User: One glutamate on a target strand pairs with two antibody arginines at once. The target is a HicB-like antitoxin domain-containing protein from Actinomycetes, and the binder is an Fv with heavy (HC) and light (LC) chains.

Target: MADSRTVTVPVVVERDEDGVWCAHAQLRPGLGAHGEGDTEEAALEDLREALTGLIEEFGAPRELSITVAA

Starting design: VH: QVQLQESGPGLVKPSQTLSLTCSFSGFSIATSKGRYGWIRQPSGKGLEWLAHIRYDDIKRYNPSLKSRLTISKDTSKNQVSLKITSVTAADTAVYFCARAEPWWYPFDSWGQGTLVTVSS VL: DIQMTQSTSSLSASVGDRVTITCRASQSIGSDLNWYQQKPGKAVKLLIYWISRLESGVPSRFSGSGSGTDYTLTISSLQQEDFATYFCQQSDVRSSTFGQGTKLEIK

This is the structural model for those sequences.
């Protein structure tokens, strides 16, 4: 059984002026990544791959979970 | 070892199409998740990125040159190619190909470059 | 489109000097800032990626830093083999923009 943990980041996904799906997220200010693909899902998977590389290089961000009224 | 080798015509006349090929050895573009780019350098000047193509065929072009550029890859020949239409003397430069492996990495391997001169 | 500016086109320095080369982006950029070394007759060599990470085989006297729009490459003690032209590059995997280059010459 491999050890793993989940890191959750806010993401922006949009289709750019060339018609390519682009996704962007930051682990912290000034440290982020982009992904791209033919579909929204492909761009997100692309981004996931790049963010994984950044986390391996720079460590995972610290997270605080809070619950708020809807 | 990973090697990139540019091949080009050396001399091209104005208004013609310049065709360049990058041949890869030491790895396969068919099975890699790489990004393959073309960069040029006019004599005594800086580096100008032209285009890149990803393993999954997503292509990007320098906006100032986009209408004249076509990048493609041929996985069976392990090659990436660039065409530049309607060349002028301003296109005289050393042309480099480069690889980023994986695609989100910077260009970590470069060819030695091939000089292309546009002259009557 | 993002422009990368290396305001110094040429620097003269001596072996042993501490050298700093600067690069400025026209707008804030993220972690995709890289540094390359070019010597005459040689392939371009990646030195530093993601602002400060040394590429394999690059001597530890090279370091990179910066954030936002301002970035630096530092050579802590210049060696004979470090005389070359240095380029910064912004790359967000969709495009690439290089600085004009800074030529480091023997004084």
């Amino acid at each position: 059984m491999a050890d793993s943990r989940t890191v959750t980041v806010p993401v922006v996904v949009e289709r750019d002026e060339d018609g390519v799906w682009c996704a962007h997220a930051q682990l912290r200010p000034g440290l982020g990544a982009h992904g791209e693909g033919d579909t929204e899902e492909a761009a997100l998977e692309d981004l996931r791959e790049a963010l994984t590389g950044l986390i391996e290089e720079f460590g995972a961000p610290r997270e605080l979970s809070i619950t708020v009224a809807a | 070892q990973v090697q990139l080798q540019e091949s080009g015509p050396g001399l091209v006349k104005p208004s013609q199409t310049l065709s360049l090929t990058c041949s890869f050895s030491g790895f396969s573009i068919a099975t890699s998740k790489g990004r393959y780019g073309w960069i040029r350098q006019p004599s005594g000047k800086g580096l100008e990125w032209l285009a890149h193509i990803r393993y999954d065929d997503i292509k990007r072009y320098n906006p100032s040159l986009k209408s004249r550029l076509t990048i493609s890859k041929d996985t069976s020949k392990n090659q990436v190619s660039l065409k530049i239409t309607s060349v002028t003397a301003a296109d005289t430069a050393v042309y480099f190909c480069a690889r980023a492996e994986p695609w989100w990495y910077p260009f970590d391997s470069w060819g030695q470059g091939t000089l292309v001169t546009v002259s009557s | 489109d993002i422009q990368m500016t290396q305001s110094t086109s040429s620097l003269s320095a001596s072996v042993g000097d501490r050298v700093t080369i600067t690069c400025r982006a026209s707008q804030s950029i993220g972690s995709d800032l890289n540094w390359y070394q070019q010597k005459p007759g040689k392939a371009v060599k990646l030195l530093i990626y993601w602002i400060s990470r040394l590429e394999s085989g690059v001597p530890s006297r090279f370091s990179g830093s910066g954030s936002g729009t301002d970035y630096t490459l530092t050579i802590s003690s210049l060696q004979q083999e470090d005389f070359a032209t240095y380029f910064c590059q912004q790359s967000d995997v969709r495009s690439s923009t290089f600085g004009q280059g800074t030529k480091l010459e023997i004084k």

What surrounds that glutamate?

Reply: Target Glu36, held by HC Arg54 and Arg60, lies in an acidic surface that includes Asp16, Asp18, Asp46 and Glu49. Numbering is sequential along each chain. All structures and binding effects here are predictions, not experimental findings.

User: The first trial mutates LC Val93, resting against target His34 in CDR-L3, to His. Is the variant stronger or weaker?

Reply: It is predicted to be stronger and becomes the working design. Histidine touches target Cys22 and Glu36 as well as His34, so it may fit these strands better.

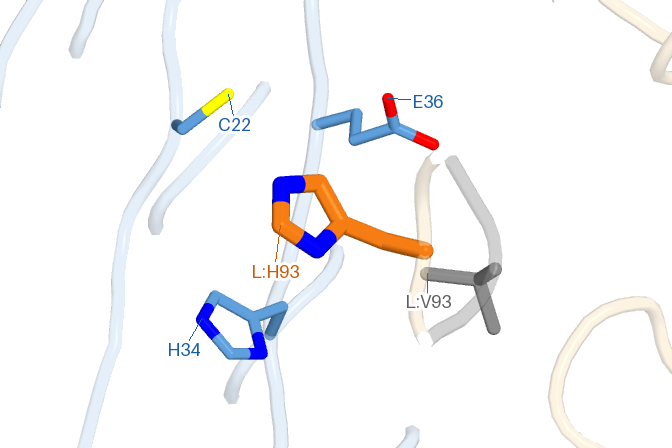
LC Val93 (gray) to His (orange), with target Cys22, His34 and Glu36 in blue. Throughout, dashed lines are the polar contacts of just the one model drawn; the text follows the consensus of the predictions, so the two can differ.

User: LC Ser31 in CDR-L1 touches target Leu31 and shares a backbone hydrogen bond with Gly30. Would Asn loosen the grip?

Reply: No, the predicted grip tightens, and Asn is kept. It contacts target Leu31 and hydrogen-bonds to the Gly32 backbone. Serine also makes that bond in the starting design, so the contacts don't fully explain the gain.

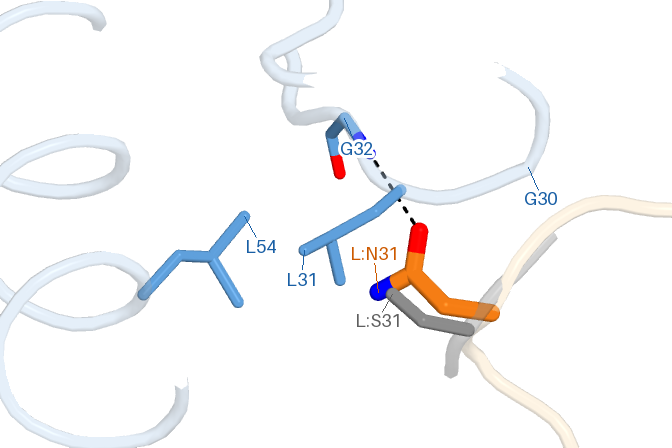
LC Ser31 to Asn, near target Gly30, Leu31 and Gly32.

User: HC Tyr105 in CDR-H3 has no lasting target contact. Does His leave affinity intact?

Reply: Yes, computed affinity is about the same. Histidine makes no lasting contact either, and Tyr stays.

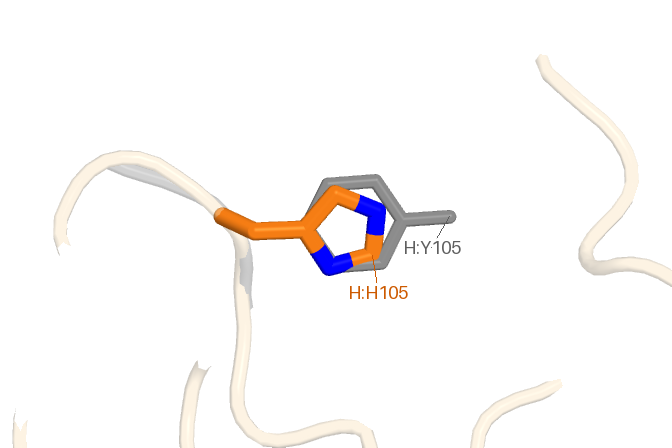
HC Tyr105 to His, with no target residue close enough to show.

User: Suppose HC Lys33 becomes Arg, LC Asn31 becomes Arg and LC His93 becomes Trp. They currently meet target Glu49, Leu31/Gly32 and Cys22/His34/Glu36, respectively. What happens?

Reply: Binding is expected to weaken, so none is kept. Both arginines retain the old partners, while tryptophan loses target Cys22. Its bulk may fit poorly, but no single mutation can be blamed.

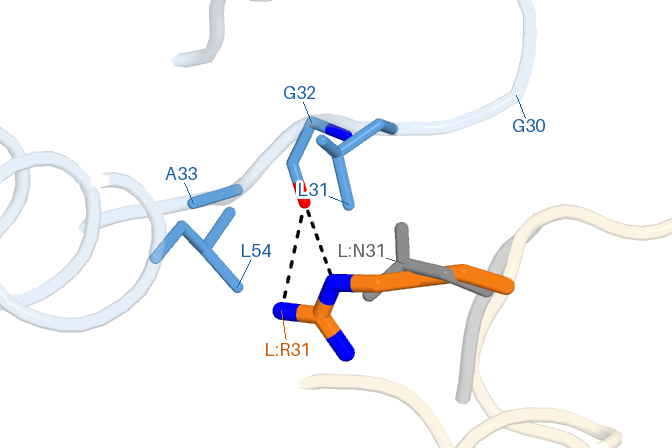
LC Asn31 to Arg, near target Leu31, Gly32 and Leu54.

User: LC Arg53 in CDR-L2 forms a salt bridge with target Glu57 and leans on Phe58. Does Ser reduce affinity?

Reply: No, modelled affinity seems steady. Serine hydrogen-bonds to target Glu57, which may compensate. The working design retains Arg.

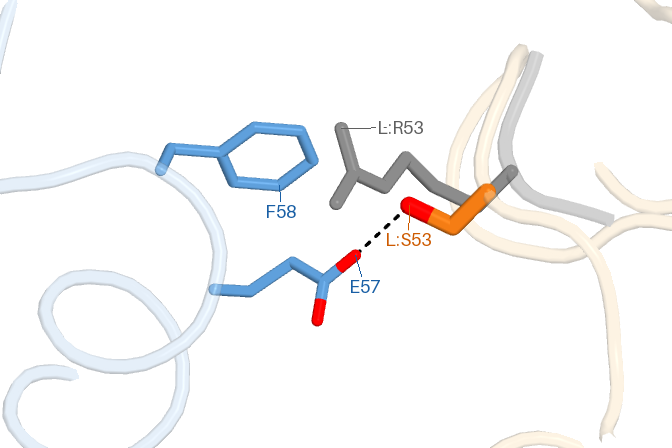
LC Arg53 to Ser, beside target Glu57 and Phe58.

User: HC Trp103 in CDR-H3 lies against target Asp46 and Ala50. It becomes His, while LC Asn31 becomes Ser and LC His93 becomes Gly. Stronger or weaker?

Reply: Weaker, by prediction, and all three are dropped. HC His103 hydrogen-bonds to target Asp46, but LC Gly93 only grazes Glu36, and LC Arg94 loses a salt bridge to target Glu17. The thinner CDR-L3 contact may contribute.

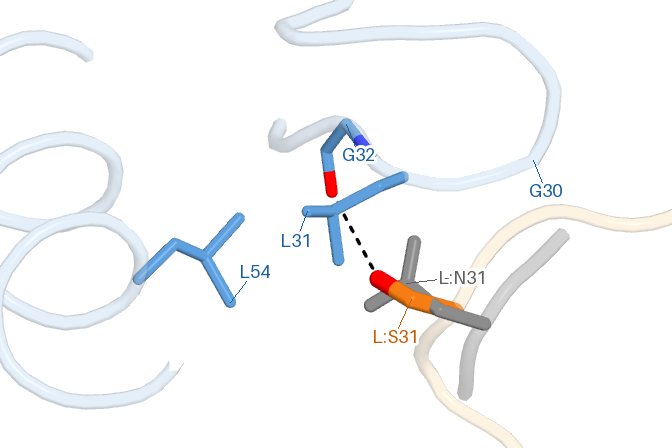
LC Asn31 to Ser, near target Gly30, Leu31 and Gly32.

User: HC Trp104 covers target Glu49 and Ala50, while HC Pro106 has no regular partner. Would Trp104 to Arg with Pro106 to Gly lose grip?

Reply: No, the modelled grip tightens, and both carry forward. Neither new residue consistently touches the target. Elsewhere, HC Arg54 settles against target Glu36, HC Asp56 no longer sits near the like-charged target Asp46, and LC His93 leaves target Cys22. Positive charge near an acidic surface or a freer loop might help; this trial cannot separate them.

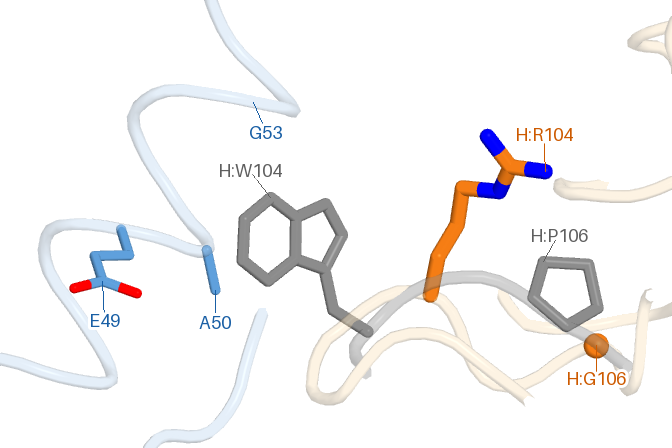
HC Trp104 to Arg and Pro106 to Gly, with target Glu49, Ala50 and Gly53.

User: HC Arg54 in CDR-H2 bridges target Glu36 and Asp46, and LC Arg53 pairs with target Glu57. Does affinity survive HC Arg54 to Lys with LC Arg53 to Glu?

Reply: No, predicted affinity drops sharply, so both arginines stay. Lysine keeps only the Asp46 salt bridge, glutamate faces the negative Glu57, and HC Lys33 loses its bridge to target Glu49. Lost pairing and repulsion are both plausible causes.

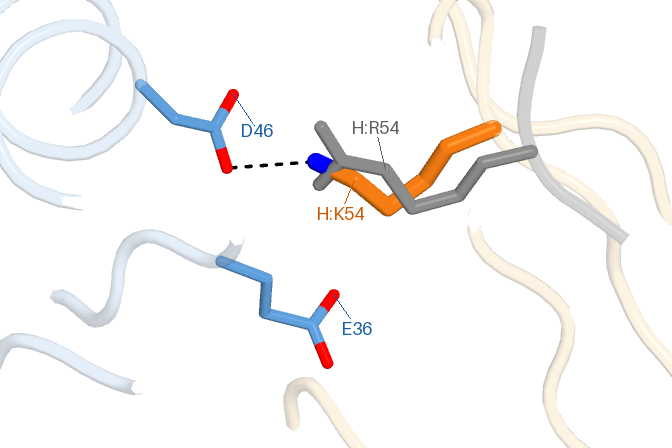
HC Arg54 to Lys, with target Glu36 and Asp46.

User: Suppose LC Ser95, with no stable target contact in CDR-L3, becomes Thr. What happens to binding?

Reply: Little change is predicted. Threonine also finds no partner, and Ser remains.

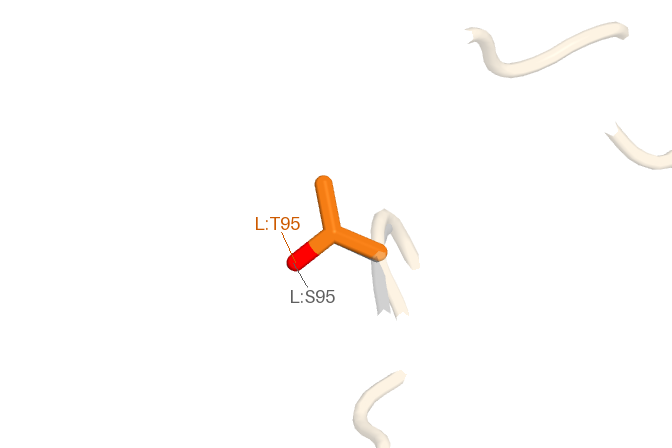
LC Ser95 to Thr, with no target residue near enough to draw.

User: HC Pro102 in CDR-H3 also lacks a persistent contact. Does Leu reduce affinity?

Reply: No, computed affinity seems steady. Leucine merely brushes target Asp46, probably too lightly to matter, and Pro stays.

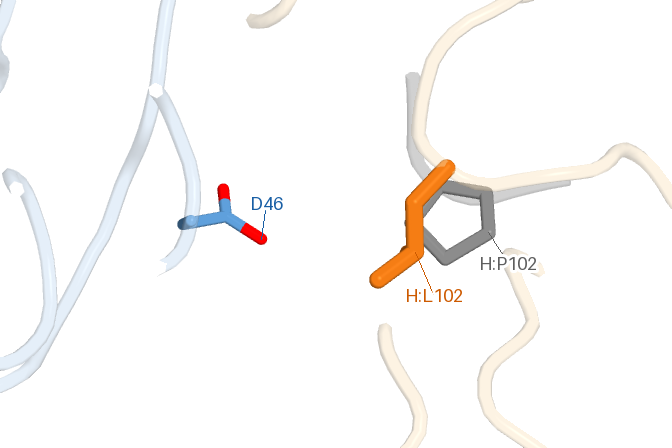
HC Pro102 to Leu, near target Asp46.

User: HC Trp103 now touches target Glu49 and Ala50, and LC His93 touches target His34 and Glu36. Is Trp103 to His with His93 to Val stronger or weaker?

Reply: Neither; predicted binding is equivalent, and the working design stands. HC His103 hydrogen-bonds to the side chain and backbone of target Asp46, while valine keeps both neighbours. Since valine fares worse in the first trial, a gain and a loss may cancel.

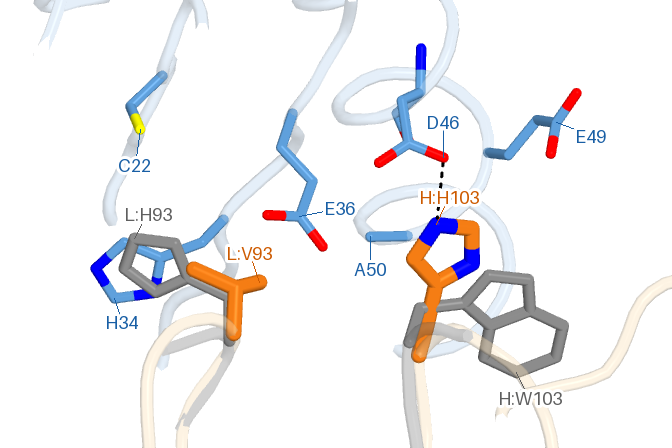
HC Trp103 to His and LC His93 to Val, with target His34, Glu36, Asp46 and Glu49.

User: Would LC His93 to Ile alone, at that same His34/Glu36 patch, lose grip?

Reply: Yes, the predicted grip loosens, so His stays. Isoleucine touches both and adds target Gly35. Histidine's polar ring may suit this polar patch better than a branched hydrocarbon.

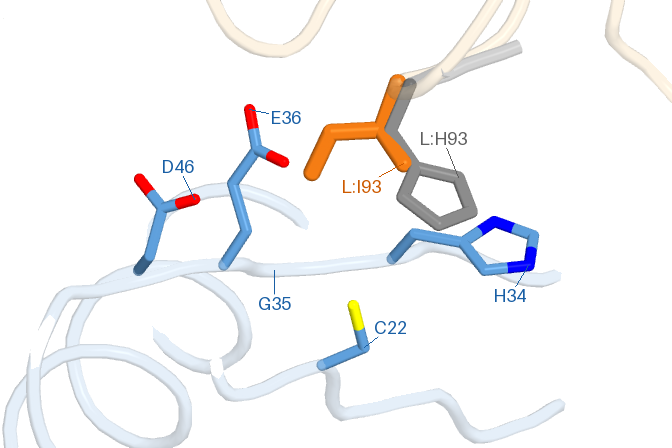
LC His93 to Ile, beside target His34, Gly35 and Glu36.

User: HC Tyr105 now grazes target His34. Does His leave affinity intact in this setting?

Reply: Yes, modelled affinity holds. The faint contact disappears, apparently at little cost, and Tyr is retained.

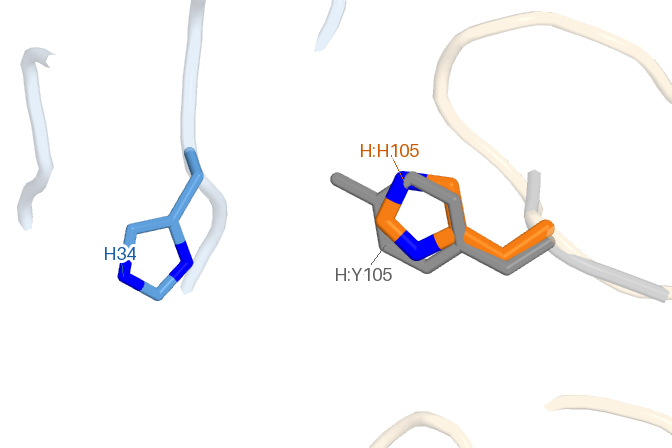
HC Tyr105 to His, near target His34.

User: LC Gly30 just reaches target Gly30. Suppose it becomes Asp, alongside LC Asn31 to Ser and LC His93 to Val. What follows?

Reply: Binding is expected to weaken, and the set is discarded. Aspartate hydrogen-bonds to target His24 and Gln26, and the other two positions keep their partners, so the contacts leave the decline unexplained.

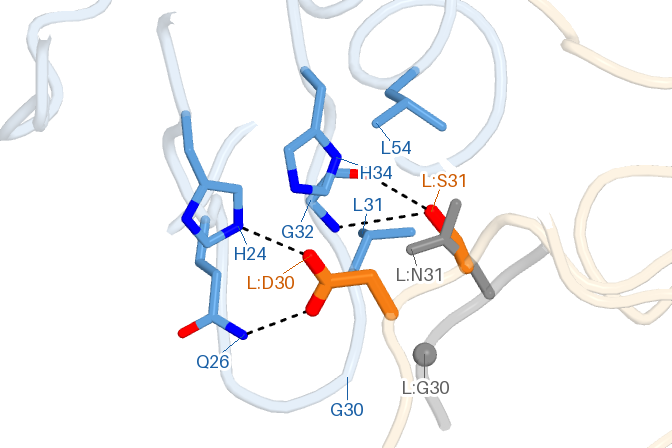
LC Gly30 to Asp and Asn31 to Ser, with target His24, Gln26 and Leu31.

User: LC Asn31 touches target Leu31 and bonds to the Gly30 and Gly32 backbones. Does Ser alone reduce affinity?

Reply: Yes, predicted affinity decreases, so Asn remains. Serine only skims those three residues, suggesting that the longer amide holds this stretch more reliably.

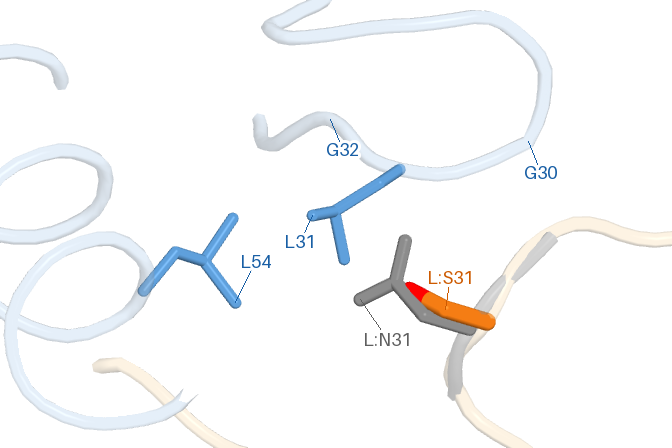
LC Asn31 to Ser, beside target Gly30, Leu31 and Gly32.

User: Take HC Pro102 to Leu, HC Trp103 to His and LC Ser95 to Thr together. Only the tryptophan has firm contacts, with target Glu49 and Ala50. Stronger or weaker?

Reply: Stronger, as modelled, and all three are adopted. HC His103 keeps those contacts and hydrogen-bonds to target Asp46 through both side chain and backbone. Leucine brushes target Asp46 and Glu49, while threonine stays unengaged. The new bonds may help, but histidine is never tested alone and the other two are individually neutral, so the credit belongs to the combination.

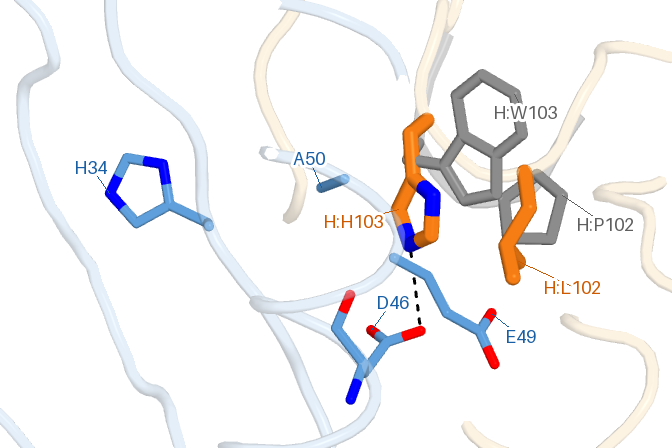
HC Trp103 to His and Pro102 to Leu, with target Asp46, Glu49 and Ala50.

User: Which design is best overall?

Reply: This working design, which is predicted to bind far better than the start. It carries HC Leu102, His103, Arg104 and Gly106, with LC Asn31, His93 and Thr95.

Final design: VH: QVQLQESGPGLVKPSQTLSLTCSFSGFSIATSKGRYGWIRQPSGKGLEWLAHIRYDDIKRYNPSLKSRLTISKDTSKNQVSLKITSVTAADTAVYFCARAELHRYGFDSWGQGTLVTVSS VL: DIQMTQSTSSLSASVGDRVTITCRASQSIGNDLNWYQQKPGKAVKLLIYWISRLESGVPSRFSGSGSGTDYTLTISSLQQEDFATYFCQQSDHRTSTFGQGTKLEIK

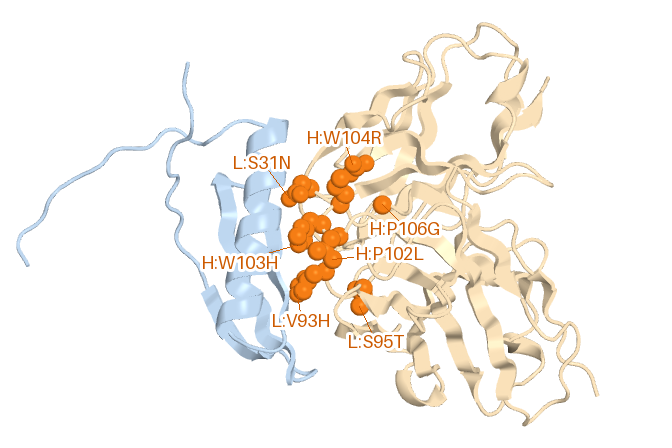
The final complex, with the target pale blue, the binder pale orange and mutated side chains as orange spheres.

User: What does this target want from a binder?

Reply: The predictions favor positive side chains across its acidic face. HC Arg35, Arg54 and Arg60 converge on target Glu36, HC Lys33 meets Glu49, and HC Arg60, HC Lys66 and LC Arg94 cover target Asp16 through Asp18. HC Ile58 and LC Trp50 supply nonpolar contact at target Val20 and Leu54/Phe58, respectively.

They also favor polar side chains of suitable size: an amide at LC 31 for the target backbone, histidine at LC 93 against target His34 and Glu36, and, within the altered CDR-H3, histidine at HC 103 beside target Asp46. They argue against Ser at LC 31, branched hydrocarbons at LC 93 and, most strongly, combining Lys at HC 54 with an acid at LC 53.